The target is A-type ATP synthase subunit F from Archaeoglobus fulgidus.

Target sequence: MKKLAVVGDPDFTIGFMLAGISDIYEVTSDEEIVKAVEDVLKRDDVGVVIIKQEYLKKLPPVLRREIDEKVEPTFVSVGGTGGVEEIREKIRKAIGVDLWK

Starting nanobody, numbered sequentially along the chain: DVQLVESGGGLVQPGGSLRLSCAASGFTSSNVAMGWFRQAPGKEREFIGAIRWSTGKAYYAVSEKGRFTISRDNSKNTLYLQMNSLRPEDTAVYYCAAYEYRREDGYIGGFPYWGQGTLVTVSS

A model of the two together, with the target as the first chain:
């Protein structure tokens, strides 16, 4: 079974930690965001990446195209106004997984 | 072995206050996030908030802001949930949760742990 991973800042990631997500990329700068996306794309054990929507526009165009074209991992973006509960609902709708089961 | 034991639940009147405790043991480092969830009868589990153990900084679900406070006592390895202005809708089993992790650069990997839960009933 492929893993879920999260790319976000500490405020974004803490709920996912407690929900049991095994792979967290905690980032605080544009440079760290790019590195985290590059690192997760190199893995073959991640099926879904949850990422703050605002981070997508910080990625270089080549990298953005790569994540858009790949079937796996699938990137699921979450808007900046949503809390952990909104994220739970979006993930359930997108891939049928309930993070707090 | 990691263990989380909740206590402090019980029957309380609407408008009352209650403090829940979660005694933690068995962690090998301070790289821990701890927090609270609750599950009301017939409802899905709901995140309340969490604290990063190393800094003591708390994070809350938006809906619980203002009535609930998360804190810790580092010397007792105990997490608290202070609940004020309780309403019948707050009736639920409250669960302590933890995530013990390692950090390598920006990457974090770890394991979750759950307590057994403590029942809070808000009723006249």
């Amino acid at each position: 079974m492929k893993k879920l991973a999260v790319v976000g800042d500490p405020d974004f990631t803490i709920g996912f930690m407690l929900a049991g997500i095994s792979d967290i990329y905690e980032v605080t700068s544009d440079e760290e965001i790019v590195k985290a996306v590059e690192d997760v794309l190199k893995r073959d054990d991640v099926g879904v990446v949850i990422i703050k929507q605002e981070y997508l526009k910080k990625l270089p165009p080549v990298l953005r195209r790569e994540i858009d074209e790949k079937v796996e991992p699938t990137f699921v973006s979450v808007g900046g106004t949503g809390g952990v509960e909104e994220i739970r609902e979006k993930i359930r709708k997108a891939i049928g997984v309930d993070l707090w089961k | 072995d990691v263990q989380l034991v909740e206590s402090g639940g019980g029957l309380v009147q609407p408008g009352g206050s209650l403090r829940l405790s979660c005694a933690a043991s068995g962690f090998t480092s301070s790289n821990v996030a701890m927090g609270w969830f609750r599950q009301a009868p017939g409802k899905e589990r709901e995140f309340i908030g969490a604290i990063r153990w190393s800094t003591g900084k708390a994070y809350y679900a938006v809906s619980e802001k203002g009535r609930f406070t998360i804190s810790r006592d580092n010397s007792k390895n105990t997490l608290y949930l202070q609940m004020n202005s309780l309403r019948p809708e707050d009736t639920a089993v409250y669960y302590c949760a933890a995530y013990e992790y390692r950090r390598e650069d920006g990457y974090i990997g770890g394991f979750p742990y759950w307590g057994q839960g403590t029942l809070v009933t808000v009723s006249s």

All structures and effects on binding here are computed, and none has been tested experimentally.

## Trial 1: Y99K/F111L/P112D

Q: In the binder's CDR3 loop, Tyr99 lies against target Met17 and hydrogen-bonds to the backbone of target Ile21. Phe111 has no steady contact, and Pro112 rests on target Gly20. Does Y99K/F111L/P112D make a better, worse or equivalent binder?

A: A far worse one, by prediction. The complex cannot be modeled reliably, and no single mutation can be blamed. The starting design remains the parent.

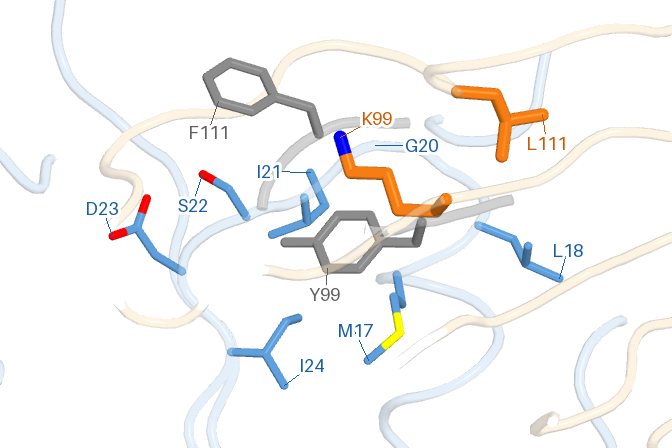
Y99K/F111L near target Met17, Gly20 and Ile21, with old side chains gray, new ones orange and target residues blue. Here and below, any dashes link polar atoms that lie close in one sampled model; the text goes by what most predictions agree on, which may be fewer bonds.

## Trial 2: Y107F/F111A/P112S

Q: CDR3's Tyr107 lies on target Asp23 and Tyr25, hydrogen-bonding to the former. With Y107F/F111A/P112S, which also replaces the unengaged Phe111 and the proline on target Gly20, is predicted binding tightened or loosened?

A: Seemingly neither, so the parent stays. Phe107 keeps the packing without the hydrogen bond, Ala111 stays unengaged, and Ser112 grazes target Leu18 and Gly20. The hydroxyl may be dispensable, though the mutations could offset one another.

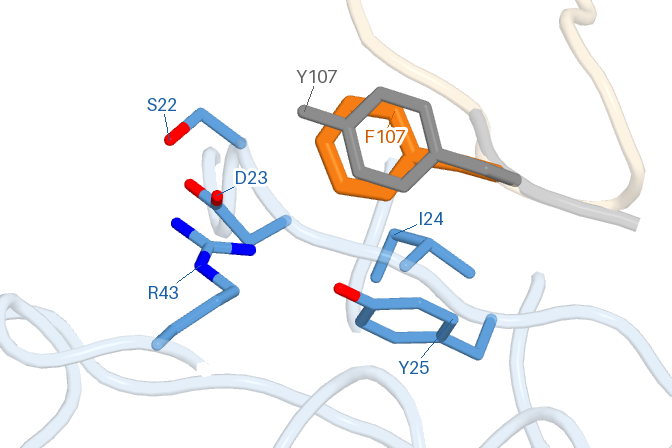
Y107F beside target Asp23 and Tyr25.

## Trial 3: K57Y

Q: Lys57 in CDR2 only brushes target Asp11. Does K57Y reduce how well the binder holds on?

A: Yes, the predicted hold is greatly reduced, and no dependable binding mode emerges. Losing a positive charge near an acid, or adding a bulky ring, may matter, but so faint a contact hardly explains the drop.

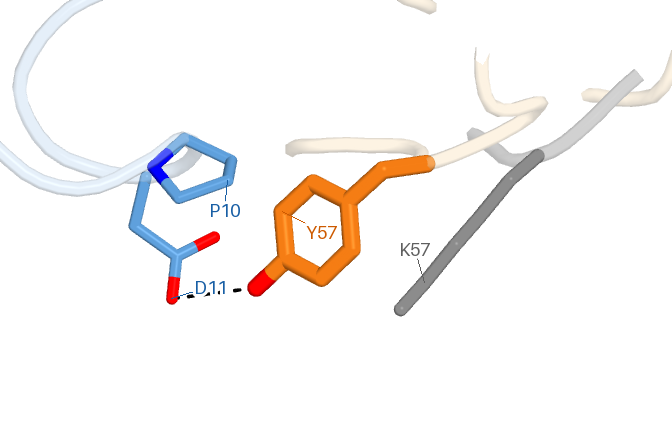
K57Y near target Pro10 and Asp11.

## Trial 4: Y107W

Q: Y107W enlarges the CDR3 ring that covers target Asp23 and Tyr25. Should it be considered a downgrade?

A: No, it is predicted to be a lateral move, and the parent is kept. Trp107 still hydrogen-bonds to target Asp23 and lies against Tyr25, suggesting that this patch accepts various aromatic rings.

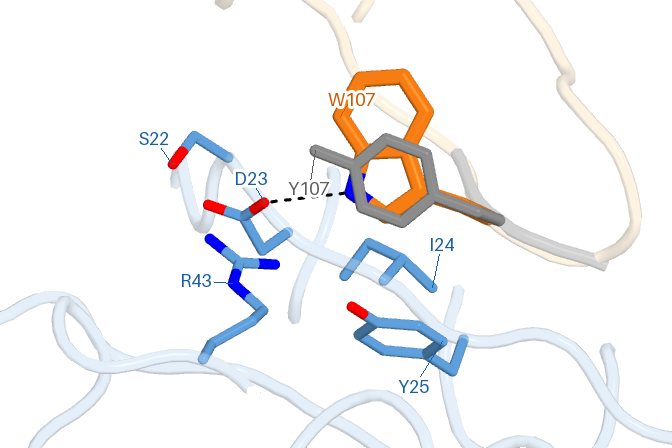
Y107W beside target Asp23, Tyr25 and Arg43.

## Trial 5: P112N

Q: Assume P112N replaces the CDR3 proline resting on target Gly20. Is binding predicted to drop?

A: No, it is predicted to rise, and this becomes the parent. Asn112 keeps that contact and hydrogen-bonds to the backbone of target Leu18, against which binder Ala97 and Tyr99 now also settle. An amide can donate a hydrogen bond where proline cannot, which probably helps.

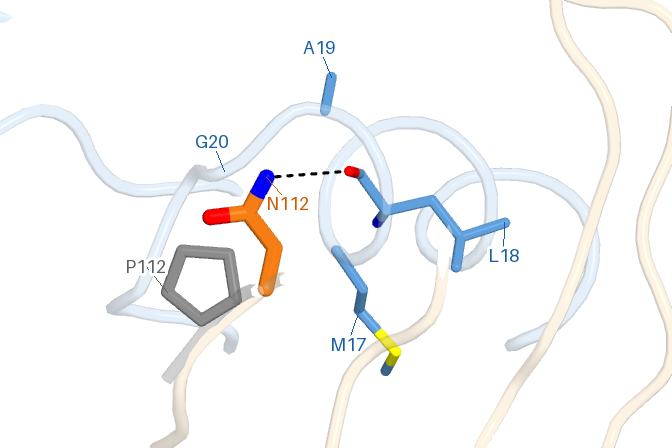
P112N near target Leu18 and Gly20.

## Trial 6: M34L

Q: Met34 in CDR1 scarcely reaches target Leu18. Is M34L favorable or unfavorable for binding?

A: Unfavorable, in the model. Leu34 makes the same marginal contact, while binder Phe37 loses target Trp100. Position 34 usually points into a nanobody's core, so the effect may be indirect.

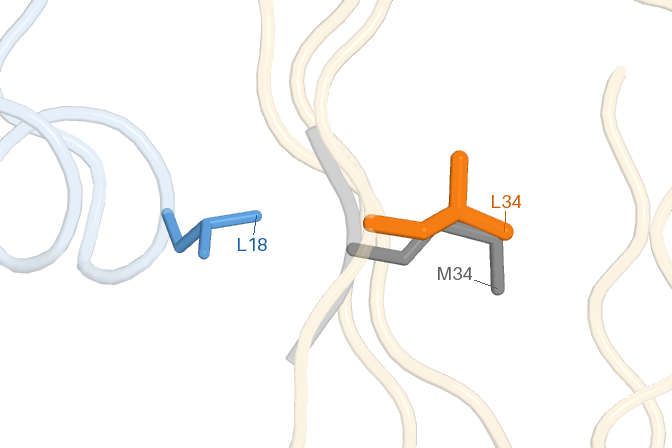
M34L near target Leu18.

## Trial 7: Y99N

Q: CDR3's Tyr99 now lies against target Met17 and Leu18 and hydrogen-bonds to the backbone of target Ser22. Evaluate Y99N: better binder, worse binder or equivalent?

A: A worse binder, as computed. Asn99 touches target Met17 and bonds to its backbone, but no longer covers Leu18. The short side chain probably fills this space less well.

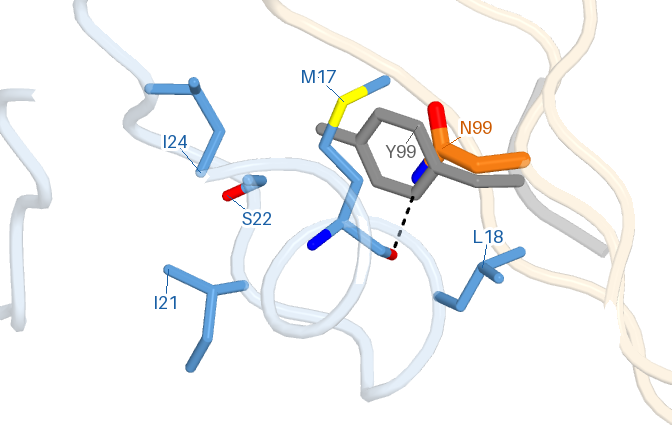
Y99N near target Met17, Leu18 and Ser22.

## Trial 8: I108F

Q: Ile108 in CDR3 sits against target Met17, Ile24 and Glu26, pairing backbones with Ile24. With I108F, is modeled binding tightened or loosened?

A: Neither, by the look of it, and the parent stands. Phe108 preserves all these contacts, so there seems to be room for a larger hydrophobic group but no reward.

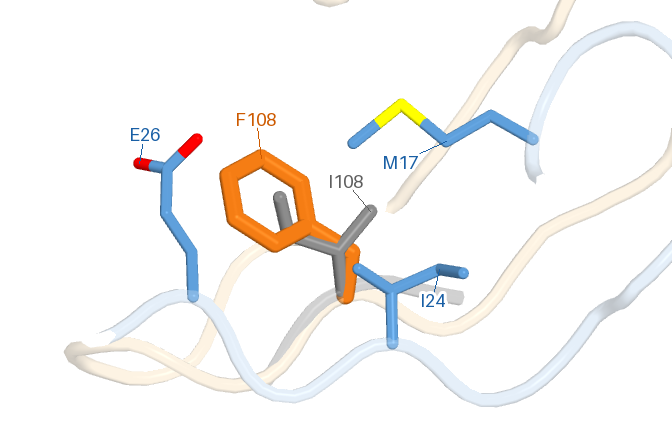
I108F among target Met17, Ile24 and Glu26.

## Trial 9: G110Y

Q: Gly110 in CDR3 just grazes target Ser22. Does G110Y reduce the binder's hold?

A: Yes, the predicted hold falls sharply, and the binder can no longer be placed with confidence. The loop may need glycine's small size or backbone freedom here.

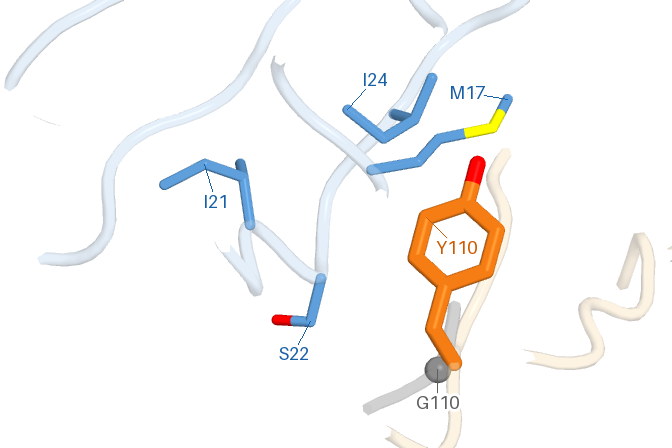
G110Y near target Met17, Ser22 and Ile24.

## Trial 10: M34V

Q: M34V puts a short, branched side chain in place of the CDR1 methionine that brushes target Leu18. Is it a downgrade from the parent?

A: Yes, a predicted downgrade. Val34 still brushes target Leu18, but binder Ala97 loses that residue and binder Phe37 loses target Trp100. Methionine may support the surrounding structure better than either branched replacement.

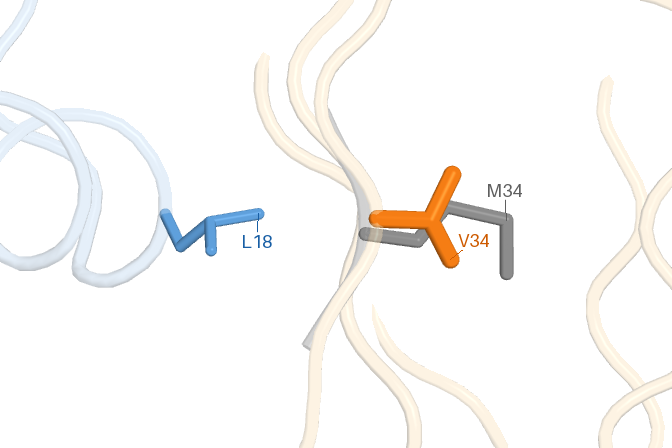
M34V near target Leu18.

## Trial 11: N31S/Y107F/N112S

Q: CDR1's Asn31 has no steady contact. In CDR3, Tyr107 hydrogen-bonds to target Asp23, and Asn112 to the backbone of target Leu18. Assume N31S/Y107F/N112S is introduced. Is binding predicted to drop?

A: Yes, it is predicted to drop. Both hydrogen bonds disappear, although Phe107 keeps its packing, and Ser31 stays unengaged. Given trial 5, losing Asn112 is the likeliest cause, but this trial does not isolate it.

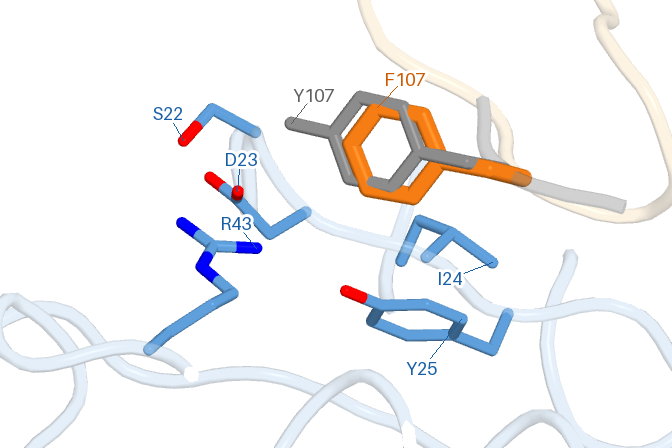
Y107F beside target Asp23 and Tyr25.

## Trial 12: I108V

Q: I108V trims one carbon from the CDR3 side chain lying on target Met17, Ile24 and Glu26. Is that favorable or unfavorable?

A: Unfavorable, the prediction says. Val108 keeps the same partners, but binder Phe37 and Phe47 lose target Ala19 and Gly15, respectively. Since phenylalanine is tolerated, the site may need at least isoleucine's bulk.

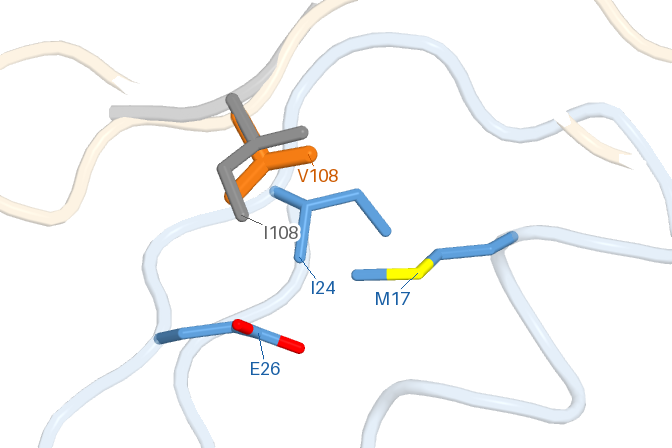
I108V among target Met17, Ile24 and Glu26.

## Trial 13: A58T/Y99K/N112D

Q: CDR2's Ala58 makes no lasting contact, Tyr99 covers target Met17 and Leu18, and Asn112 bonds to the latter's backbone. Is A58T/Y99K/N112D a better, worse or equivalent binder?

A: Far worse, by prediction, with no trustworthy complex to inspect. As in trial 1, Lys99 and Asp112 appear together. Aspartate is charged and lacks asparagine's hydrogen-bond donor, so it may suit the target backbone poorly.

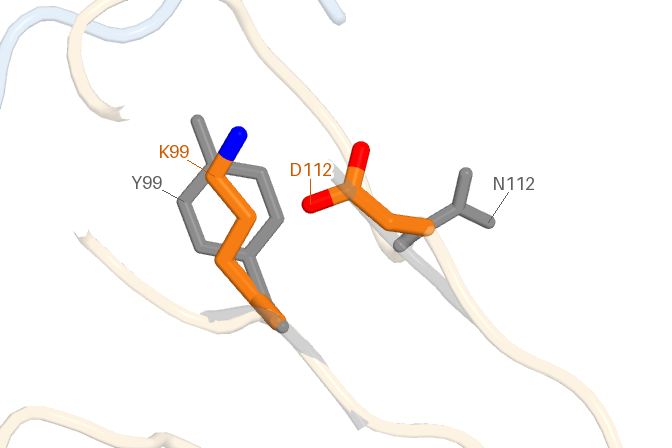
Y99K/N112D with the old binder laid onto the new pose and no target residue close enough to draw.

## Trial 14: A58T/Y99K/G109T

Q: A58T/Y99K/G109T replaces the unengaged Ala58, the tyrosine on target Met17 and Leu18, and CDR3's Gly109, which skims target Ser22. Is predicted binding tightened or loosened?

A: Tightened, by the look of it, and this becomes the parent. Lys99 lies against target Met17, now joined by binder Tyr101. Neither threonine makes a steady contact, so the source of the gain is unclear. Lys99 is evidently tolerated here, which points toward Asp112 as the trouble in trials 1 and 13.

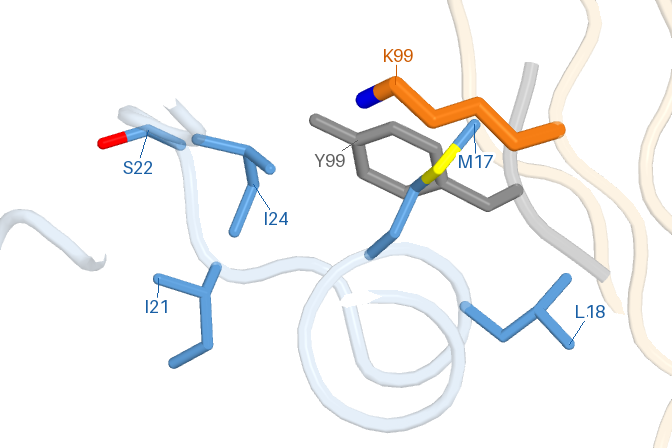
Y99K near target Met17, Leu18 and Ser22.

## Trial 15: A97L/R103H/I108F

Q: In CDR3, Ala97 grazes target Leu18, Arg103 forms salt bridges with target Glu26 and Glu32, and Ile108 sits on target Met17, Ile24 and Glu26. Does A97L/R103H/I108F reduce the hold?

A: Yes, the computed hold is far weaker, and no reliable pose is found. I108F alone is neutral in an earlier parent, so suspicion falls on crowding by Leu97 or the loss of arginine's charge and reach.

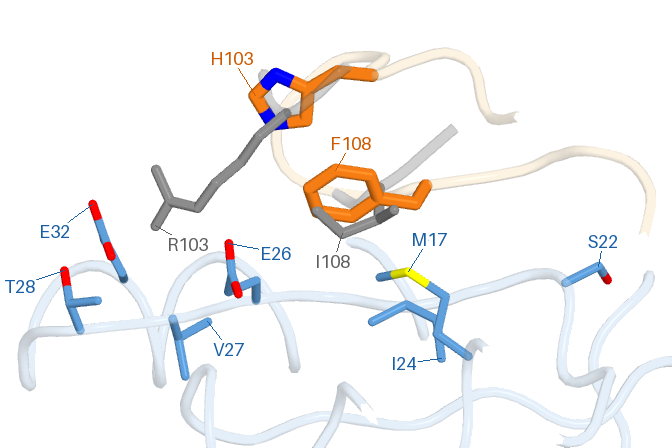
R103H/I108F near target Ile24, Glu26 and Glu32.

## Trial 16: D105G

Q: Asp105 in CDR3 forms a salt bridge with target Lys35. Should D105G count as a downgrade?

A: No, it is a slight predicted upgrade and becomes the parent. Gly105 has no steady contact, but binder Lys99 gains a hydrogen bond to the backbone of target Ile21. Perhaps the salt bridge is worth little and glycine lets the loop settle.

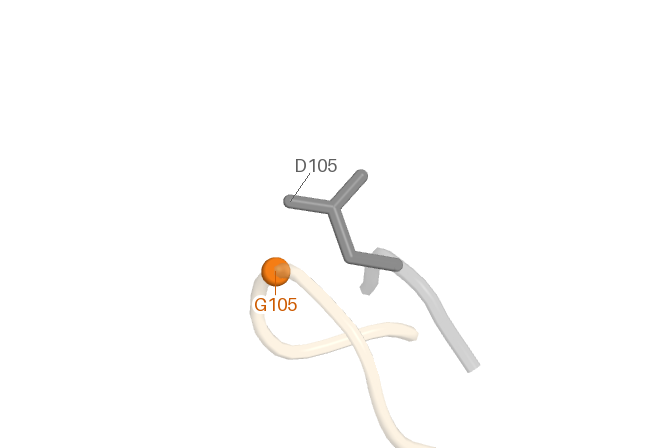
D105G with the old binder laid onto the new pose and no target residue near enough to show.

## Trial 17: K99Y

Q: CDR3's Lys99 lies along target Met17 and bonds to the backbones of target Ile21 and Ser22. If K99Y restores the tyrosine, is binding predicted to drop?

A: No, it is predicted to stay level, and the parent keeps lysine. Tyr99 covers target Met17, Leu18, Ser22 and Ile24 but retains only the Ser22 hydrogen bond. Either long side chain seems to serve, hinting that trial 14 owes its gain to one or both threonines.

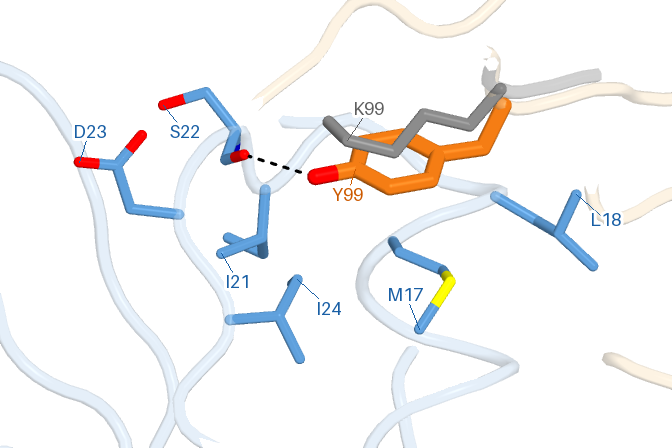
K99Y near target Met17, Leu18, Ser22 and Ile24.

## Trial 18: M34E/G106Y/T109N

Q: CDR1's Met34 brushes target Leu18. In CDR3, Gly106 skims target Tyr25, and Thr109 now hydrogen-bonds to target Asp23 and the Ser22 backbone. Is M34E/G106Y/T109N favorable or unfavorable?

A: Strongly unfavorable, in the model. Tyr106 makes broad contact, including with target Tyr25 and Lys35, and bonds to target Asp39. However, Asn109 loses both of threonine's hydrogen bonds, and Glu34, still only brushing the target, may bury a charge in the binder. Either could outweigh the new packing, though Tyr106 itself is not cleared.

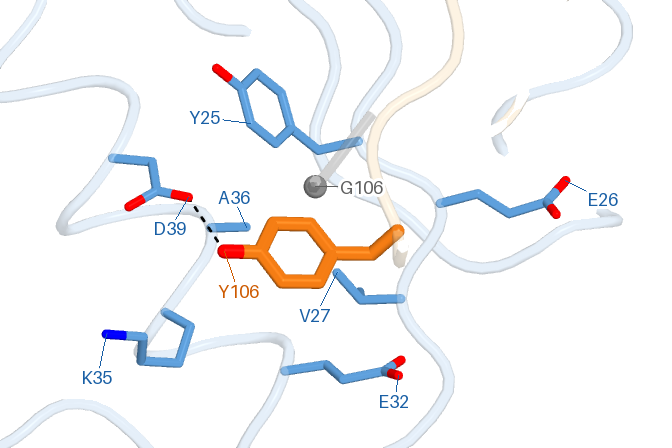
G106Y near target Tyr25, Lys35 and Asp39, with the old binder laid onto the new pose.

## What this target wants

The best design comes from trial 16. It carries A58T/Y99K/D105G/G109T/P112N and is predicted to bind far better than the start, with a confidently modeled interface.

Final sequence: DVQLVESGGGLVQPGGSLRLSCAASGFTSSNVAMGWFRQAPGKEREFIGAIRWSTGKTYYAVSEKGRFTISRDNSKNTLYLQMNSLRPEDTAVYYCAAKEYRREGGYITGFNYWGQGTLVTVSS

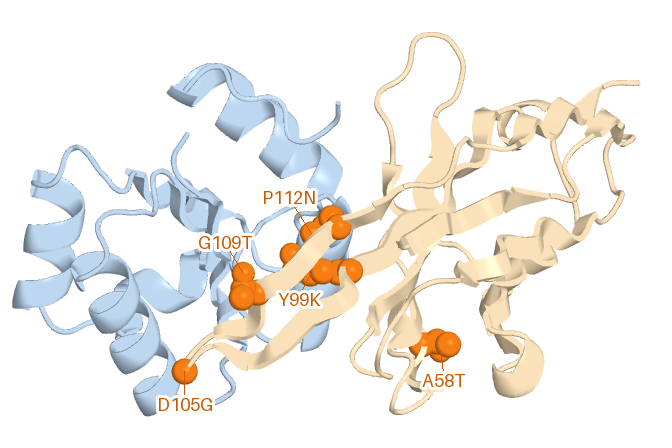
The final complex, with the target pale blue, the binder pale orange and side chains that differ from the start as orange spheres.

The predictions favor a hydrophobic face against the target helix bearing Ile14, Met17 and Leu18, supplied by binder Ala33, Phe37, Phe47, Ala50, Tyr59, Tyr101 and Trp114. Binder Glu44 and Arg52 add salt bridges to target Arg88 and Glu26, respectively. None of these positions is varied, so their roles rest on the modeled contacts alone.

Along target residues 17 to 26, the predictions favor a CDR3 that combines packing with hydrogen bonds to the backbone. That means a long side chain at 99 (lysine or tyrosine), an aromatic ring at 107, isoleucine or phenylalanine at 108, probably threonine at 109, and asparagine at 112, the clearest single gain. Glycine at 105 helps slightly.

They also favor keeping binder Met34, Lys57 and Gly110, however little these touch the target. Avoid shortening 99 or 108 and, on the weaker evidence of combined mutations, avoid aspartate at 112, enlarging Ala97 or replacing Arg103.